# Designing a minibinder against a Bacillota GNAT family acetyltransferase

Target, an acetyltransferase (GNAT) family protein from Bacillota: MEQLQFLPFDKSMLQECVDLYQQVFSKEPWFDCDERSDVESYFINFYNLNKFAGYVLKRDDKIIALSLGFLKPWIKGEEYYIDQFCVDYSCQGKGIGSFLLNSIKNDLAQKNIHAMMLNTEKDYPSYQFYIKNGFLCFQDIRVLGCEF

Starting binder: GLEEAKEAVKGKALIVAKNPNGTFNVMIYDPDDPDANNEVIPVSAETAIIILLAYLGESEEYEEALRKFGLA

Here is the predicted structure of the unmutated complex.
Amino acid sequence: MEQLQFLPFDKSMLQECVDLYQQVFSKEPWFDCDERSDVESYFINFYNLNKFAGYVLKRDDKIIALSLGFLKPWIKGEEYYIDQFCVDYSCQGKGIGSFLLNSIKNDLAQKNIHAMMLNTEKDYPSYQFYIKNGFLCFQDIRVLGCEF
Amino acid sequence: GLEEAKEAVKGKALIVAKNPNGTFNVMIYDPDDPDANNEVIPVSAETAIIILLAYLGESEEYEEALRKFGLA
């Protein structure tokens, strides 16, 4: 049995969320070596977005999972774009990620928001996690980037 | 009620989280397939207590759970 708290992200949680992010993404398959100050600035800039939305799960006053994103407008309203979603390494494979996703769906539904979107690598284990949790792959859409 | 809750939790695992408004999110799921698309249901504190009682029965974990949720 897991006893948790489901909370909206707020600024007081920023440092702990940066810690969790770096713990998770420093490991396989990502092996990120980002400087802490760069990660911290990224979280601060995201928090300051006008349509920022974020969520955490706490266990015994420790953040064990987070979702970071924003409400993206479209012609019929808004959808939640998930920019980051991670679960503490020791808590993975125990239903925590699915619980967080579905808790977010409930909160969004109370706000009359009924869609979530994200991008993920097709060959990463996270892809299968999202498919099992009701996400659909939009085969006719491409993500295009241009550096300059 | 309690009898319905006992049937729902039979052979399952349970995750419970407190919401800011004092309700609880509950997920009853297959421990062998924890990433399945399970429903998370917001319930009252009273209903959360009933589900917990049904889940724990008369085990040592029952007394631990009562202390953790502040239920006497």
């Amino acid at each position: 049995m897991e006893q948790l708290q489901f909370l909206p992200f707020d600024k007081s949680m920023l440092q702990e969320c940066v810690d969790l992010y770096q713990q998770v993404f420093s490991k396989e398959p990502w092996f990120d070596c980002d400087e802490r100050s760069d990660v911290e600035s990224y979280f601060i800039n995201f928090y300051n977005l006008n349509k920022f939305a974020g969520y955490v799960l706490k266990r015994d006053d420790k953040i064990i999972a987070l979702s970071l994103g924003f409400l993206k407008p479209w012609i019929k309203g808004e959808e939640y774009y998930i920019d980051q979603f991670c679960v503490d390494y020791s808590c993975q494979g125990k239903g925590i990620g699915s619980f967080l996703l579905n808790s977010i769906k409930n909160d969004l539904a109370q706000k009359n928001i009924h869609a979530m979107m994200l991008n993920t690598e097709k060959d990463y284990p996270s892809y299968q996690f999202y498919i099992k949790n009701g996400f659909l792959c939009f085969q006719d859409i491409r993500v295009l980037g241009c550096e300059f | 009620g309690l009898e319905e809750a006992k049937e729902a939790v039979k052979g399952k695992a349970l995750i419970v989280a407190k919401n800011p408004n004092g309700t609880f999110n509950v997920m009853i799921y297959d421990p062998d397939d924890p990433d399945a698309n399970n429903e998370v249901i917001p319930v009252s504190a009273e209903t959360a207590i009933i589900i917990l009682l049904a889940y724990l029965g008369e085990s040592e974990e029952y007394e631990e759970a009562l202390r953790k949720f502040g239920l006497a």

All structures and binding outcomes here are predicted, not measured.

## The binder's sheet and loops

Q: Binder N38 hydrogen-bonds through its backbone to target N102, P42 grazes target N106, and K68 has no steady partner. What does N38S+P42Q+K68R do?

A: Predicted affinity increases, making this the working design. Binder Q42 hydrogen-bonds to target Q110, S38 only brushes target N102, and R68 stays free. Glutamine's polar reach may help, though no replacement is tested alone.

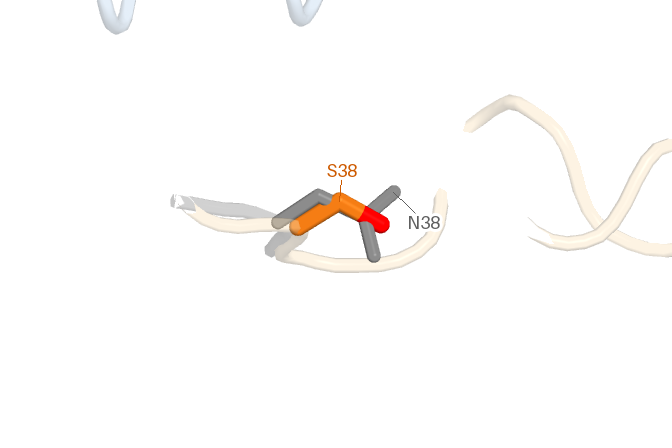
Close-up of N38S, with old side chains gray, new ones orange and target residues blue throughout, though none is near enough to draw here. Throughout, dashed lines are the polar contacts of just the one model drawn; the text goes by what most predictions agree on, which may be fewer bonds.

Q: What about P20F+N25I+Y55R? Binder P20 skims target F6, L7 and P8; N25 lies against target F99 and hydrogen-bonds to S103; Y55 rests on target M1.

A: Predicted affinity decreases sharply. Binder F20 and I25 gain packing around target F6, but the S103 bond disappears and R55 leaves target M1. Binder V40 also loses its hold on target F99 and N106. These losses may outweigh the added packing.

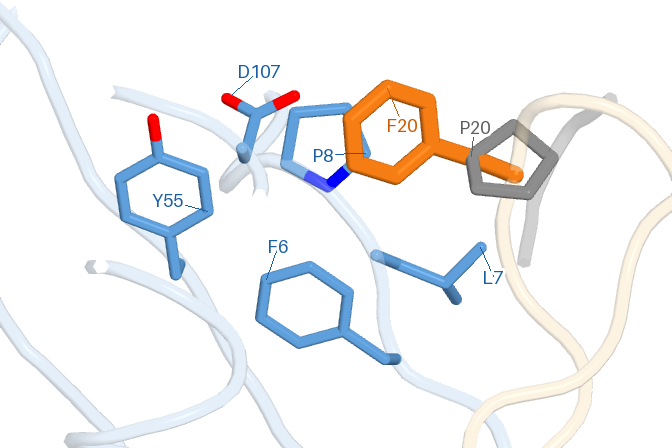
P20F beside target F6, L7, P8, Y55 and D107.

Q: Binder S44, in a loop, makes no lasting target contact. Does the single replacement S44D matter?

A: Predicted affinity is essentially unchanged, and the working design stays. Binder D44 also finds no partner, which probably explains why the charge is tolerated.

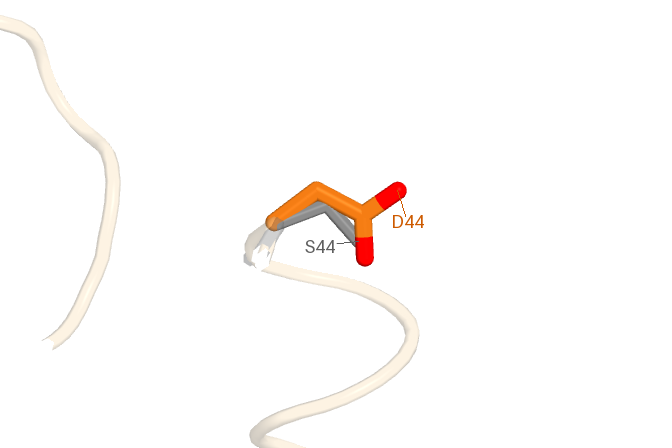
S44D, with no target residue near enough to draw.

Q: Binder L14 touches target M1, K18 pairs its backbone with target L4 and F6, and A36 grazes target K132. How does L14I+K18P+A36D fare?

A: Predicted affinity decreases. Binder I14 trades its packing for a backbone bond to target E2, D36 forms no salt bridge, and P18 loses both backbone bonds. Proline has no amide hydrogen to donate, so it likely disrupts the strand pairing.

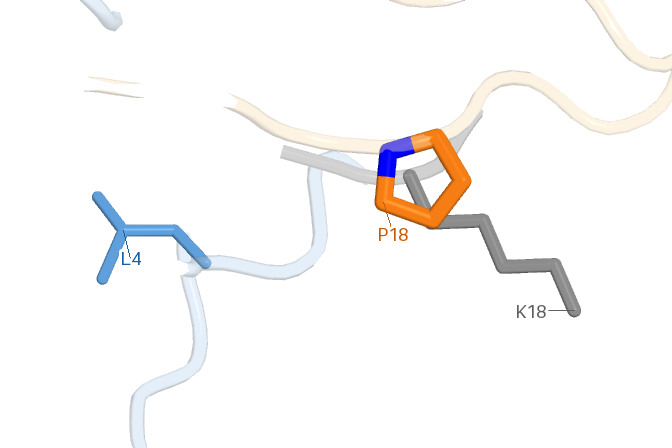
K18P next to target L4.

Q: Binder Y29 hydrogen-bonds to the backbone of target K94. What follows from Y29D?

A: There is a large decrease in predicted affinity. Binder D29 makes no stable contact, and binder D33 and D35 lose target K132 and F129, respectively. Aspartate is probably too short to reach, and its charge may unsettle the acidic loop nearby.

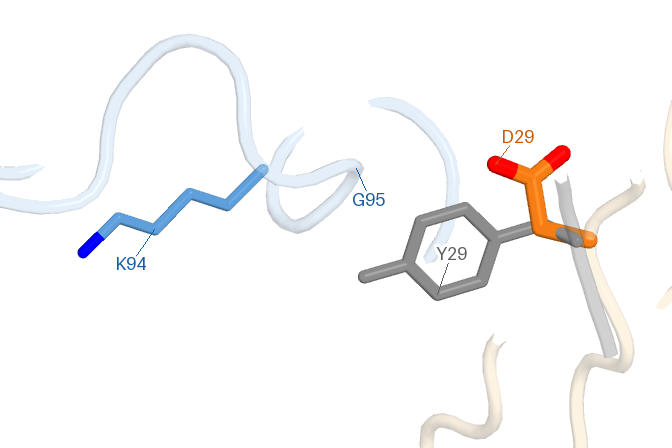
Y29D with target K94 and G95.

Q: Binder L14 meets target M1, and S38 brushes target N102. Binder V40 sits on target F99 and N102, its backbone bonded to N106. What happens with L14V+S38L+V40K?

A: Predicted affinity decreases steeply. Binder V14 still reaches target M1, but neither L38 nor K40 holds the target. Putting a charge where valine covered an aromatic ring is a plausible cause.

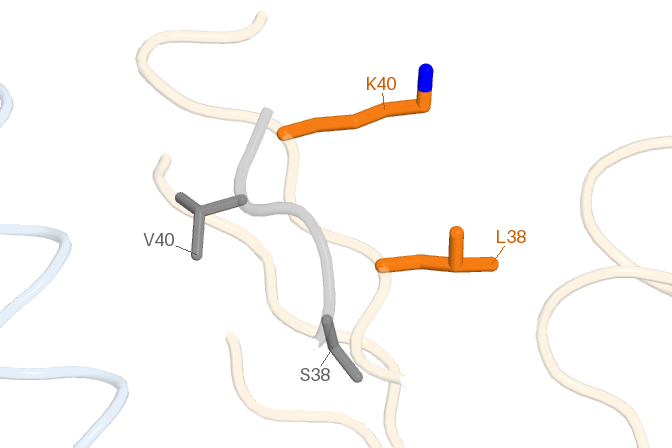
V40K and S38L, with the old binder laid onto the new pose and no target residue near enough to draw.

## Around the target's helices and N-terminus

Q: Binder I15 nestles against target G95, I96 and F99, while N19 and N37 lightly touch target F6 and K132, respectively. What comes of I15Y+N19M+N37Y?

A: The result is a decrease in predicted affinity. Binder M19 packs against target F6, and Y37 makes only glancing contacts. Binder Y15 keeps its neighbours and bonds to the target K94 backbone, while binder Y29 loses that bond, so the larger ring may merely displace an existing interaction.

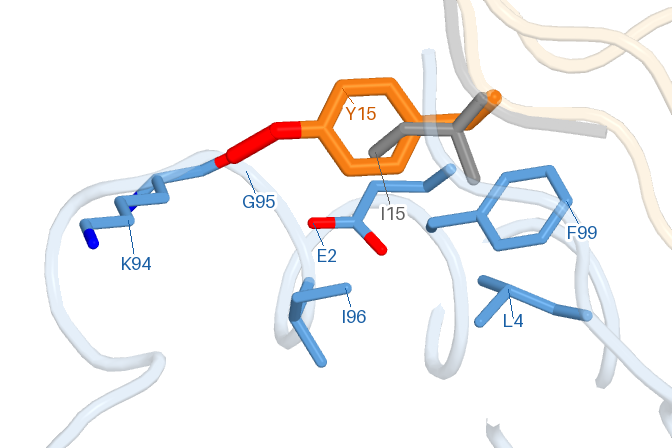
I15Y among target E2, L4, K94, G95, I96 and F99.

Q: How about K18F+D35Y+L52Y? Binder K18 pairs with target L4 and F6; D35 touches target F129, its backbone bonded to S98 and N133; L52 contacts target M1.

A: Predicted affinity decreases. Those interactions survive, and binder Y35 and Y52 add hydrogen bonds to the backbones of target G93 and M1. The contacts do not explain the outcome.

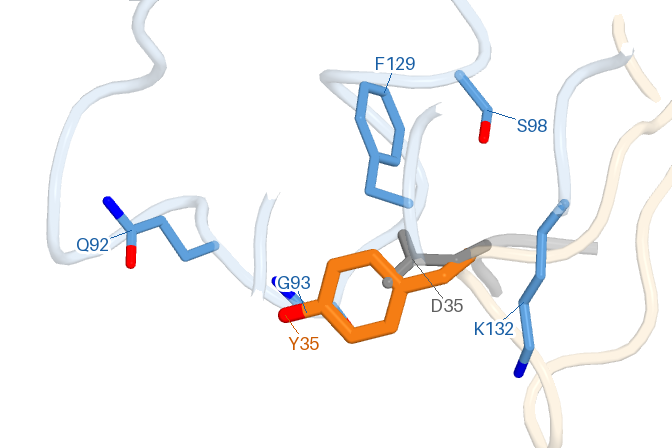
D35Y with target Q92, G93, S98, F129 and K132.

Q: Binder N25 hydrogen-bonds to target S103, Y29 bonds to the target K94 backbone, and L52 leans on target M1. What does N25Q+Y29Q+L52F change?

A: Here predicted affinity decreases. Binder Q29 and F52 keep their partners, but the longer Q25 bonds to target N106 instead of S103. The salt bridge from binder D33 to target K132 vanishes, as it did with Y29D, hinting that tyrosine supports that loop.

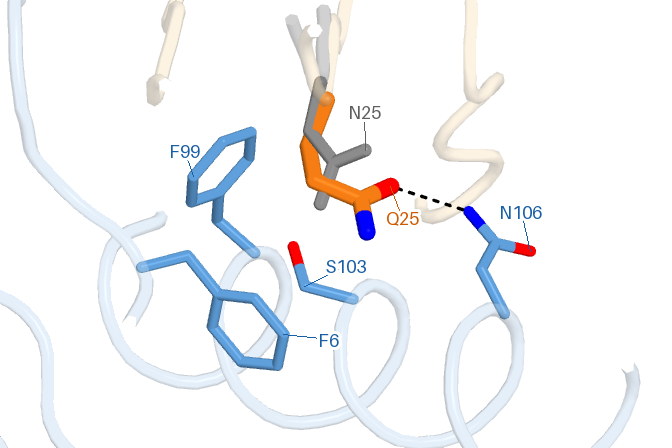
N25Q near target F6, F99, S103 and N106.

Q: Binder Y55 lies against target M1. What is the effect of Y55L alone?

A: It decreases predicted affinity. Binder L55 makes no steady contact, and hydrogen bonds from binder Y29 and D35 to target K94 and N133 disappear. Methionine packs well against aromatic rings, so hydrophobicity alone may not suffice.

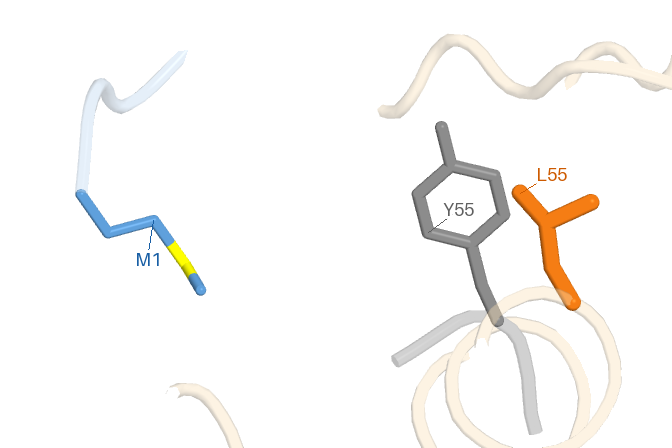
Y55L beside target M1.

Q: Binder N25 meets target F99 and S103, I41 grazes target N106, and Y55 covers target M1. Where does N25F+I41V+Y55N lead?

A: Predicted affinity decreases. Binder F25 spreads over target F6, F99, S103 and N106, V41 remains peripheral, and N55 lets go of target M1. Every replacement at binder 25 loses the S103 bond, and every one at 55 loses M1; either loss could matter here.

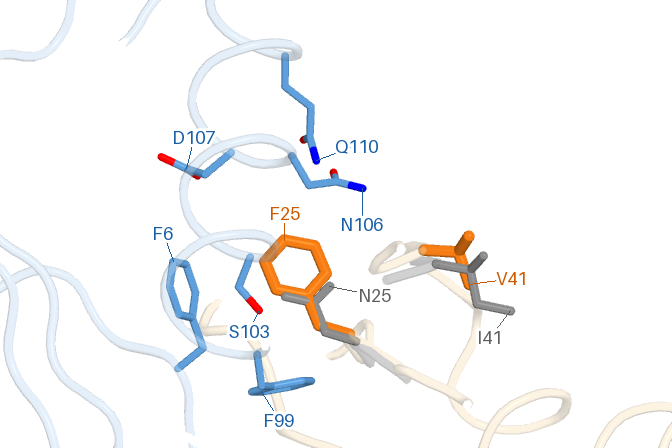
N25F and I41V with target F6, F99, S103, N106, D107 and Q110.

## The rim and centre of the interface

Q: Binder I41 only skims target N106, and S44 and E60 have no regular partners. What does I41K+S44D+E60P bring?

A: Predicted affinity increases, and all three enter the working design. None gains a contact itself, but binder I15, L56 and A65 now engage target L4, M1 and Q3, respectively. Since S44D alone was neutral, the other two may subtly reseat the binder.

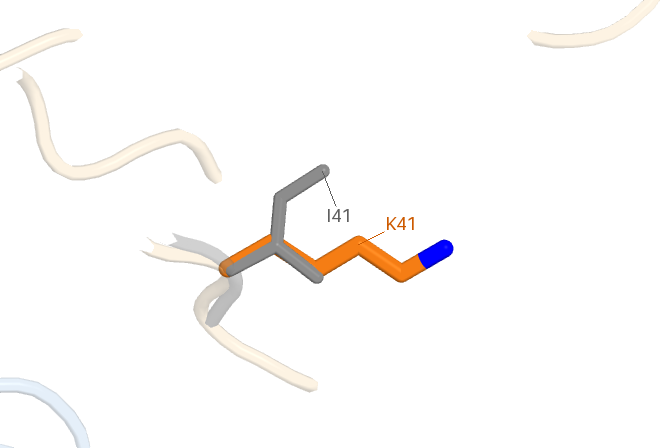
I41K, with no target residue near enough to draw.

Q: Binder A17 fits against target L4, Q5 and F99; P20 skims target F6, L7 and P8; M27 lies over target G95 and F99. What results from A17F+P20I+M27I?

A: Predicted affinity decreases greatly, and no reliable bound arrangement emerges. New contacts therefore cannot be read, but phenylalanine may overfill the space that alanine occupied.

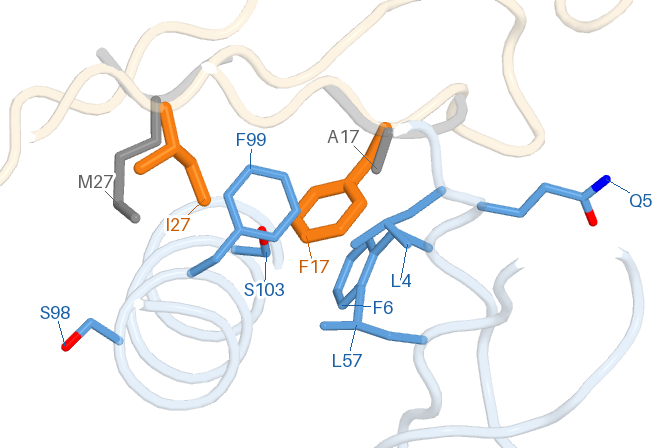
A17F and M27I laid onto the earlier design's pose, with target L4, Q5, F6, L57, S98, F99 and S103.

Q: Binder I15 touches target E2, L4, G95, I96 and F99; V16 pairs with target E2 and L4; D33 forms a salt bridge with target K132. How does I15M+V16Y+D33Y compare?

A: A decrease in predicted affinity follows. Binder M15 keeps its partners and Y16 adds packing along target M1 to Q3, but Y33 has no partner. Losing the salt bridge, along with binder Y29's bond to target K94, may be responsible.

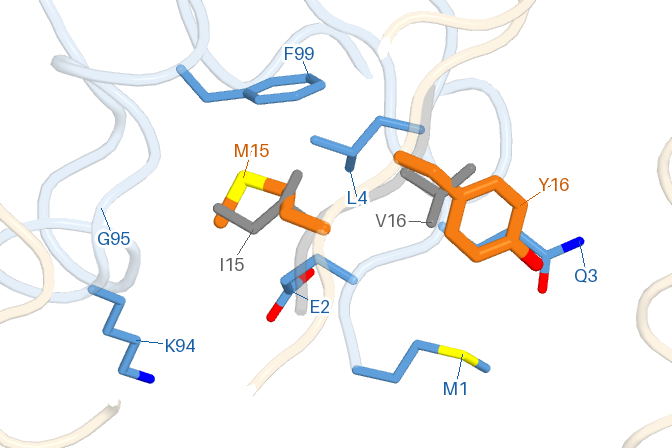
I15M and V16Y with target M1, E2, Q3, L4, K94, G95 and F99.

Q: Binder L53, in the second helix, has no sustained target contact. What does L53A do?

A: Predicted affinity increases, so A53 joins the working design. It makes no target contact either. The effect may arise within the binder's own packing, but the interface offers no explanation.

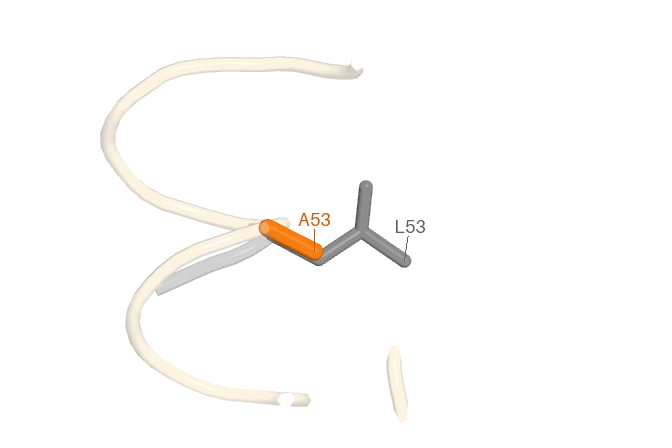
L53A, with no target residue near enough to draw.

Q: Binder A17 and M27 both contact target F99, and A36 grazes target K132. What happens with A17L+M27Y+A36W?

A: Predicted affinity decreases severely, and the binder cannot be placed with confidence. Both trials that enlarge binder A17 and replace M27 end this way, suggesting a tight fit around target F99 without singling out either position.

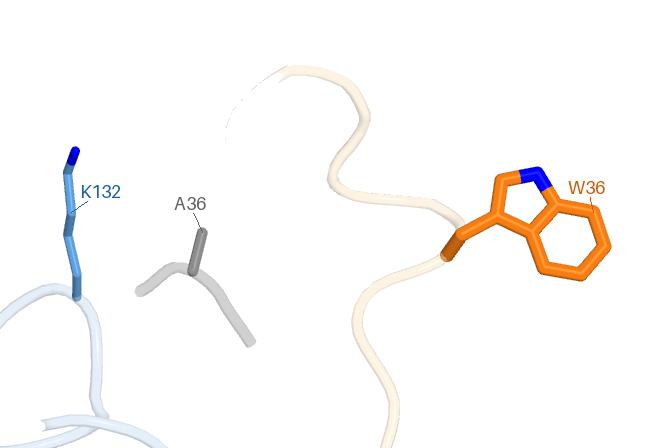
A36W laid onto the earlier design's pose, beside target K132.

## What this target wants

The best design carries N38S+I41K+P42Q+S44D+L53A+E60P+K68R, with a confidently modelled interface and much higher predicted affinity than the start.

Final binder: GLEEAKEAVKGKALIVAKNPNGTFNVMIYDPDDPDANSEVKQVDAETAIIILAAYLGESPEYEEALRRFGLA

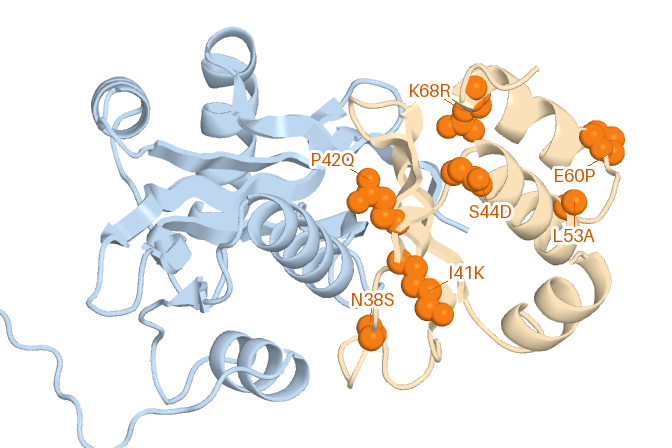
The final complex, with the target pale blue, the binder pale orange and side chains that differ from the start as orange spheres.

The predictions favor an unbroken binder strand from L14 to K18, its backbone paired with target E2, L4 and F6. Around target F99, they favor isoleucine at binder 15, a small alanine at 17, flexible methionine at 27 and hydrophobic valine at 40. Target M1 suits a nonpolar cover from binder L52, L56 and the ring of Y55.

The preferred polar links run from binder N25 to target S103, binder Y29 to the target K94 backbone, binder D33 to target K132, and binder Q42 to target Q110. The final model also joins binder D35 to target S98 and N133, and binder R68 to target D60.

The predictions argue against proline at binder 18, bulk at 17, charge at 40 and giving up either tyrosine at 29 or 55, although only the tyrosines were replaced singly. Extra contacts from larger side chains do not ensure higher predicted affinity, while replacements away from the interface, such as L53A, can increase it.